The target was a protein of the vicinal oxygen chelate (VOC) family from Enterobacterales, possibly a single domain of it.

Target sequence: MPGIIHHVSITCTDIAASQSFYQLLGFIPSKIYEDNQCIIVLLKGKNSCVELFNFKLVAIGKFEAKKLESIGLTHIGIKTDDLAITNGILTNAGYQCNEYQEARMGGFRYFFTSDPDGNLVEIIEEK

Starting minibinder, 63 residues: GKMTLEELKAKLIKEAKEKKMNKSQRMVMISKDFLKVAEDNGLSEAERTAVFNAVVKAVEGAM

In silico complex, binder last:
Amino acid sequence: MPGIIHHVSITCTDIAASQSFYQLLGFIPSKIYEDNQCIIVLLKGKNSCVELFNFKLVAIGKFEAKKLESIGLTHIGIKTDDLAITNGILTNAGYQCNEYQEARMGGFRYFFTSDPDGNLVEIIEEK
Amino acid sequence: GKMTLEELKAKLIKEAKEKKMNKSQRMVMISKDFLKVAEDNGLSEAERTAVFNAVVKAVEGAM
């Protein structure tokens, strides 16, 4: 049986800022958990989730942005039906978006943006 | 009866102001109360998106 990615998990410095960003991309709350250590919000999109953690009692260091050449997880790809509309939503909200690119592998267009903690996010429109 | 969208907005704005909530506290409260309303009313995915976005806009706009 083929695997399905259920979610990606992101530890964030400001859960409201991260929710605001991913909610513009159509990920809205589907579950929430809170205890003395943390808040967890599971944001549900069409077929997958973005899970946000915020830790209450641990000092959170700043995330240093990864480059695509860095070893490890590099970015999140999020599909859109309309690249220009999604770009406008993000830029009108004050997020910086890179220039549109044609995929080297073919079959889609994309641009990169960053979430509030500097995680790279690729917005993809498939042909 | 079921709570109307305007009643939910008003309830959340009142609580946010009375408790002097910061932005993170408000988003957590909105998320919890939204999920209860969505479940109690059997909202579809499209309805959930519309309602949640409207509630966030209303609460943050009142702060």

The target's site joined a helix bearing A16, Q19 and Q23 to strands bearing nonpolar I28, P29, I32 and I39 among charged residues. All structures and binding effects described here were computed rather than measured, and may be mistaken.

## Design 1

The starting binder, the first working design, received S24->M, K32->S and F52->I. On helix 2, S24 had hydrogen-bonded to target D14, while K32 had touched target I32 and formed a salt bridge with E34. On helix 3, F52 had covered target Q23, I28 and P29. Predicted binding trailed far behind that of the working design. No reliable pose emerged, perhaps because two polar links and an aromatic ring disappeared together.

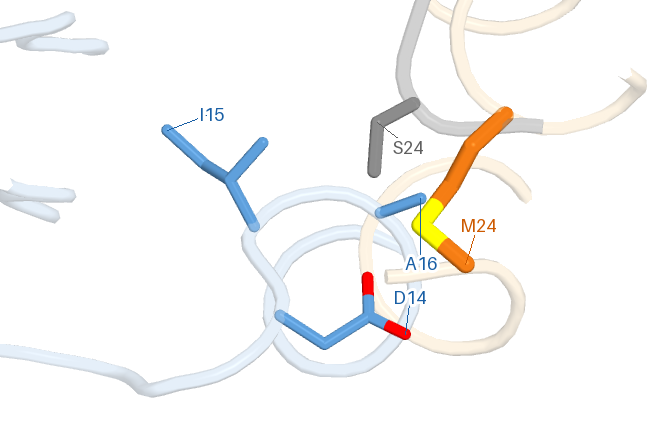
S24->M overlaid on the earlier pose, with the old side chain gray, the new one orange and target D14, I15 and A16 blue. Throughout, dashed lines are the polar contacts of just the one model drawn; only those that persist from model to model count as bonds in the text.

## Design 2

The replacements were K23->L, L35->E and F52->S. Binder K23 had grazed target A16, L35 had rested against target P29, S30 and K31, and F52 had shared the P29 contact. Predicted affinity was greatly reduced. The binder could not be placed confidently, suggesting that polar groups served poorly at these packing positions.

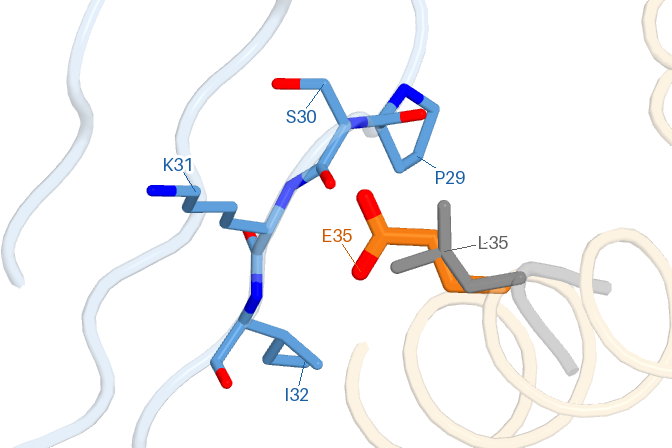
L35->E overlaid on the earlier pose near target P29, S30, K31 and I32.

## Design 3

S31->G accompanied R48->K. Binder S31 had hydrogen-bonded to target Q19 and touched P29, while R48 had brushed target I28. The binder was expected to lose affinity relative to the working design. Its placement was uncertain. Glycine lacks a hydroxyl and destabilizes helices, either of which could have contributed.

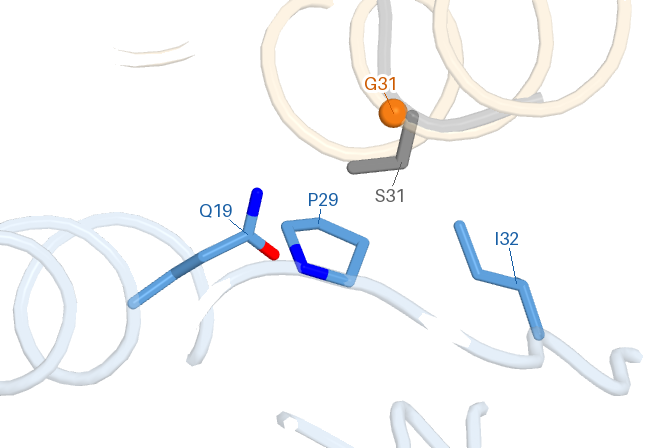
S31->G beside target Q19, P29 and I32.

## Design 4

V28->N and L35->R altered helix 2, where V28 had met target I32 and I39, and L35 had lain along target P29 to K31. The modelled grip loosened sharply. No dependable pose remained, plausibly because two hydrophobic side chains had become polar.

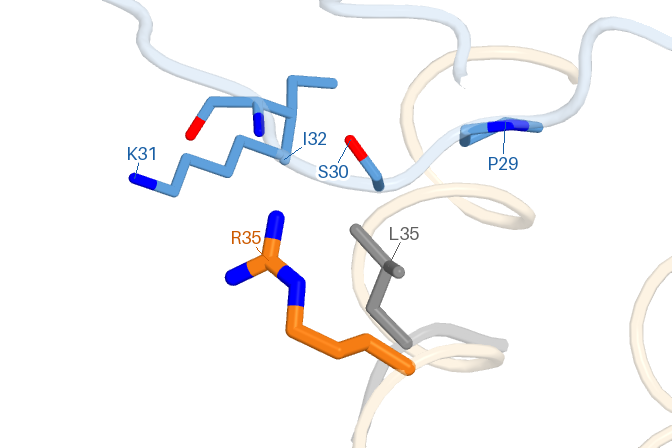
L35->R superimposed on the earlier pose beside target P29 through I32.

## Design 5

M27->A and F52->E replaced binder residues that had contacted target A16 and Q19, and target Q23, I28 and P29, respectively. The computed verdict was a large loss, without a convincing pose. Alanine's short reach and glutamate's charge probably suited this surface poorly.

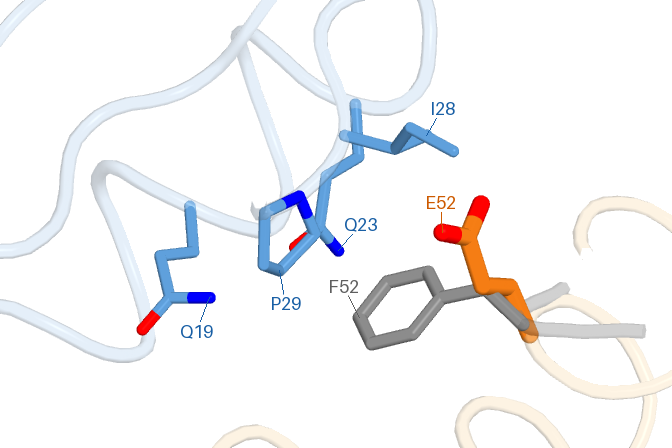
F52->E overlaid on the earlier pose near target Q23, I28 and P29.

## Design 6

S31->T changed the binder's hydrogen-bond partner for target Q19, and E45->D changed a helix 3 residue without lasting contacts. Predicted binding far surpassed that of the working design, and both replacements were carried forward.

Binder T31 kept the hydrogen bond and the contact with target P29, and also reached target I32. Threonine adds a methyl group while preserving serine's hydroxyl, which likely suited this mixed polar and nonpolar spot. Binder D45 formed a salt bridge with target K44, so neither replacement could take sole credit.

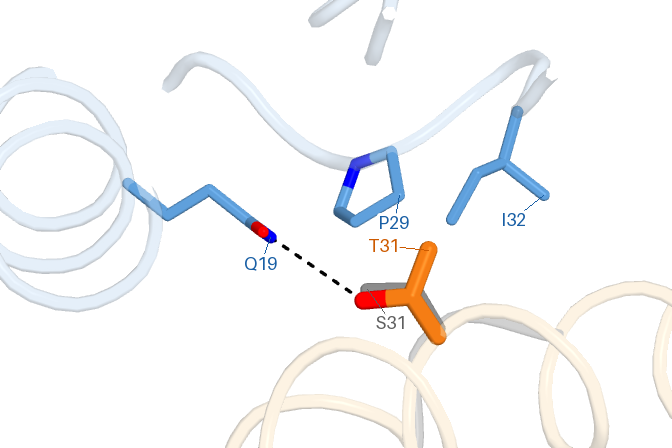
S31->T beside target Q19, P29 and I32.

## Design 7

The new working design received S24->V and V28->Y. Binder S24 had bonded to target D14, and V28 had lightly touched target I15, I32, E34 and I39. Computed affinity fell steeply, and no pose was trustworthy. Loss of the hydroxyl or crowding by tyrosine may have been responsible.

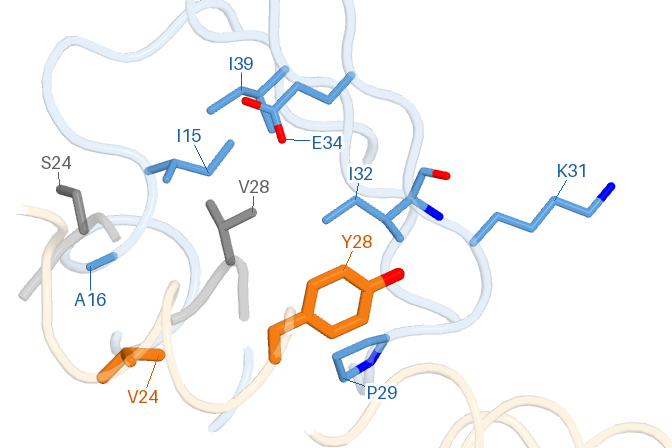
V28->Y and S24->V overlaid on the earlier pose near target I15, A16, I32 and I39.

## Design 8

K23->M, M27->R and R48->Y came together. Binder K23 and R48 had skimmed target A16 and I28, respectively, while M27 had leaned on target A16 and Q19. The prediction was a loss in affinity.

Binder M23 settled against target A16. R27 retained methionine's contacts and hydrogen-bonded to target S20 and the A16 backbone, while Y48 met target I28 and P29 and bonded to the latter's backbone. However, binder D45 lost its salt bridge. The new bonds may not have repaid the cost of removing water from polar groups.

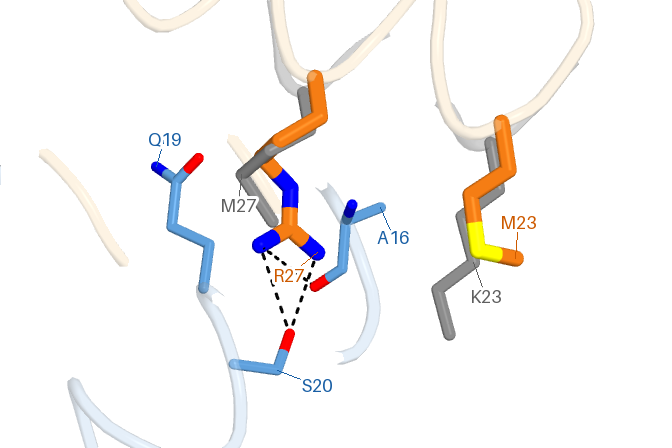
M27->R and K23->M beside target A16, Q19 and S20.

## Design 9

F52->W and V55->L altered helix 3. Binder F52 had contacted target Q23 and P29, whereas V55 had no stable partner. The predicted grip tightened, and both replacements entered the working design.

Binder W52 lay against target I28 and P29 and hydrogen-bonded to Q23, while L55 made no lasting contact. Elsewhere, binder K23 engaged target A16 and the D45 salt bridge disappeared. Tryptophan offers a broad ring and a hydrogen-bond donor, making it the likelier contributor, although it was not tested alone.

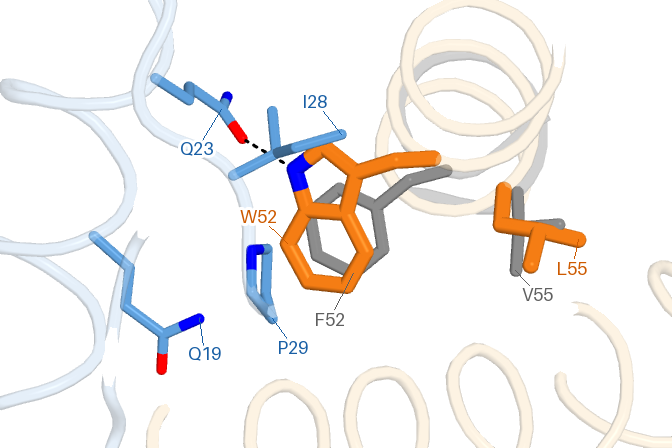
F52->W and V55->L with target Q19, Q23, I28 and P29.

## Design 10

K32->R was paired with N53->Y. Binder K32 had engaged target I32 and E34, while N53 had lacked a consistent contact. The computed verdict was a loss.

Binder R32 kept both interactions, Y53 touched target Q23 and I28 and bonded to the Q23 backbone, and D45 regained its salt bridge. These contacts did not explain the decline.

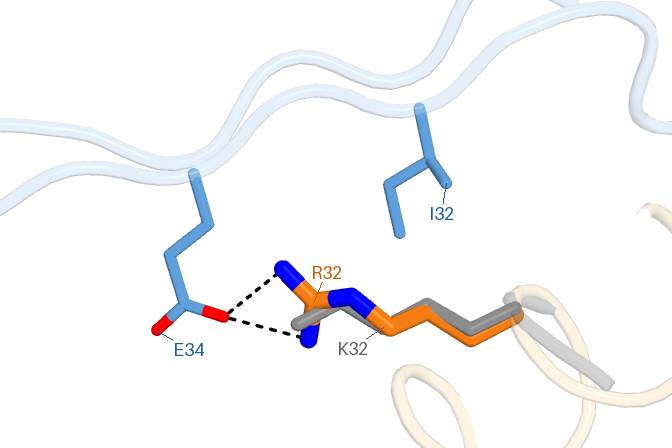
K32->R beside target I32 and E34.

## Design 11

K19->G, at a helix 1 position without steady contacts, accompanied K32->R, opposite target I32 and E34. Predicted binding trailed that of the working design.

Binder G19 remained unengaged and R32 preserved lysine's contacts, while V28 gained target I32 and D45 recovered target K44. Glycine might have weakened its helix, or arginine might have fitted less well than lysine.

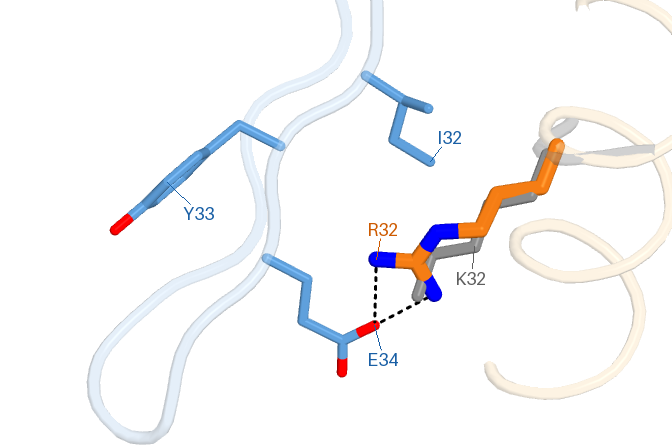
K32->R beside target I32, Y33 and E34.

## Design 12

L5->F and V28->L joined K32->R. Binder L5 had no regular partner, V28 had touched target I39, and K32 had contacted target I32 and E34. Predicted affinity was reduced.

Binder F5 stayed unengaged and L28 still met target I39. R32 kept target I32 but lost the E34 bridge, binder K23 left target A16, and D45 regained its bridge. All three designs containing R32 had declined, suggesting a preference for lysine, though none isolated it.

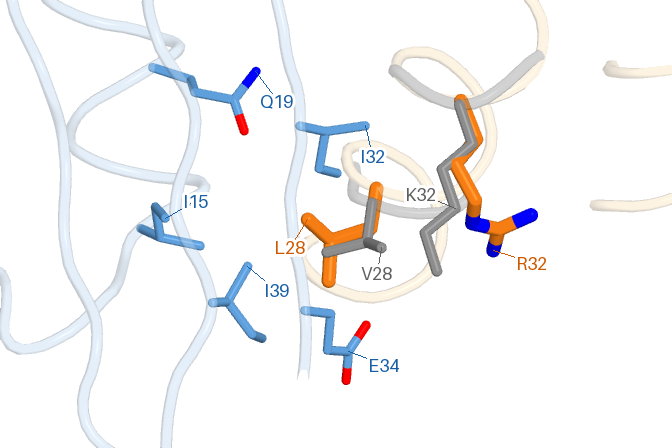
V28->L and K32->R near target I32, E34 and I39.

## Design 13

R48->H and T49->D replaced two helix 3 residues that had only brushed target I28. A large loss in affinity was predicted. Both new residues still grazed I28, while binder W52 added packing with target Q23 and binder K23 lost target A16. These small shifts hardly explained the drop, although a carboxylate near nonpolar I28 or the more negative net charge may have mattered.

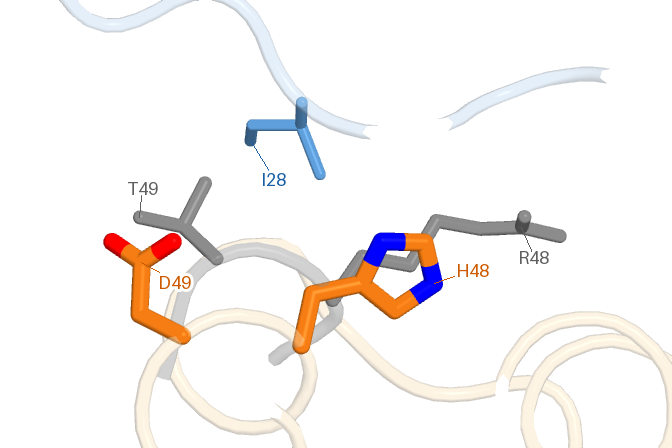
R48->H and T49->D beside target I28.

## Design 14

The replacements were F34->K and R48->T. Binder F34 had glanced against target I28 and P29, and R48 against I28. The modelled grip loosened greatly, leaving no credible pose. Despite their light contacts, the original residues may have supported the binder's fold or sheltered the nonpolar patch.

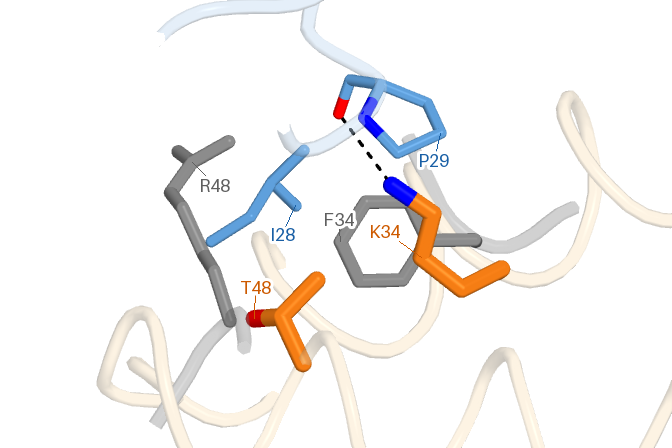
F34->K and R48->T near target I28 and P29.

## Design 15

V37->F, A50->K and N53->Y changed three binder residues without persistent target contacts. The computed verdict was a gain, and all three were retained.

Of these, only Y53 engaged the target, lying against Q23 and I28 and hydrogen-bonding to the Q23 backbone. Binder K23 and V28 lost their packing with target A16 and I39, respectively. Tyrosine plausibly extended the aromatic surface beside binder W52. It had made the same contacts in design 10, however, so either R32 had masked its benefit there, or F37 and K50 contributed indirectly here.

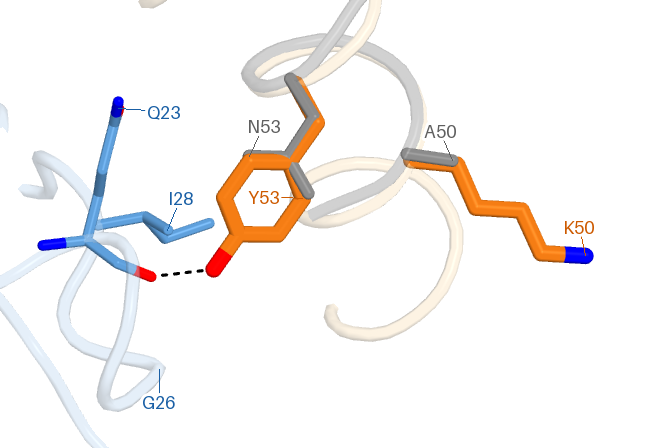
N53->Y and A50->K near target Q23, G26 and I28.

## Design 16

T31->L and W52->Y replaced the binder's hydrogen-bond partners for target Q19 and Q23. Both had also touched target P29, with T31 reaching I32 and W52 reaching I28. Predicted binding fell far short of that of the working design, and placement became unreliable. Leucine's side chain could not hydrogen-bond, and tyrosine probably could not reproduce tryptophan's geometry.

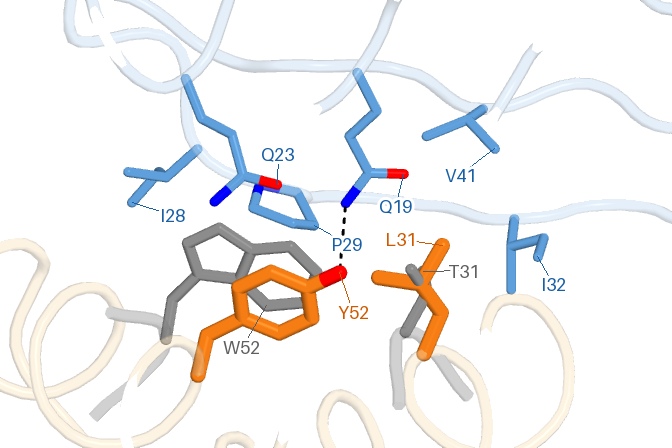
T31->L and W52->Y near target Q19, Q23, I28, P29 and I32.

## The resulting binder

Design 15 was the best overall, with predicted binding far better than at the start. It carried S31->T, V37->F, E45->D, A50->K, F52->W, N53->Y and V55->L.

Final sequence: GKMTLEELKAKLIKEAKEKKMNKSQRMVMITKDFLKFAEDNGLSDAERTKVWYALVKAVEGAM

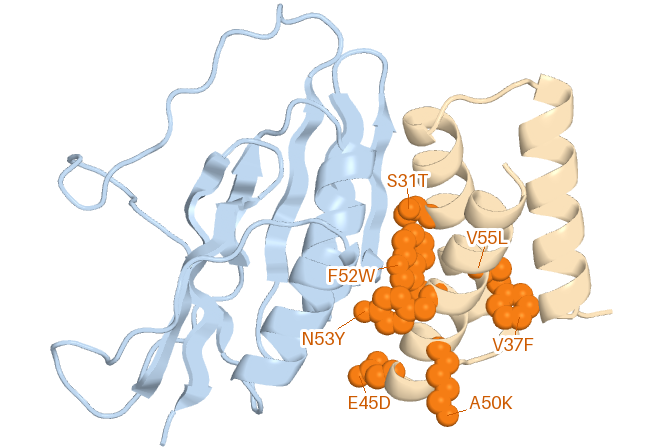
The final complex, with the target pale blue, the binder pale orange and side chains differing from the start as orange spheres.

The predictions favored nonpolar coverage of target I28, P29 and I32, bordered by hydrogen bonds. On binder helix 2, this meant a flexible, nonpolar M27 against target A16 and Q19, a small hydroxyl-bearing T31 bonded to target Q19, hydrophobic F34 and L35 along the strand, and K32 paired with target E34. On helix 3, it meant aromatic hydrogen-bond donors, W52 and Y53, against target Q23 and I28.

The predictions disfavored combinations that put charged or small polar residues at binder positions 34, 35 or 52, removed the hydroxyl at 24 or 31, introduced arginine at 27 or 32, or replaced V28 or R48. Because replacements always came in groups, each preference remained an inference, and additional contacts alone did not ensure better predicted binding.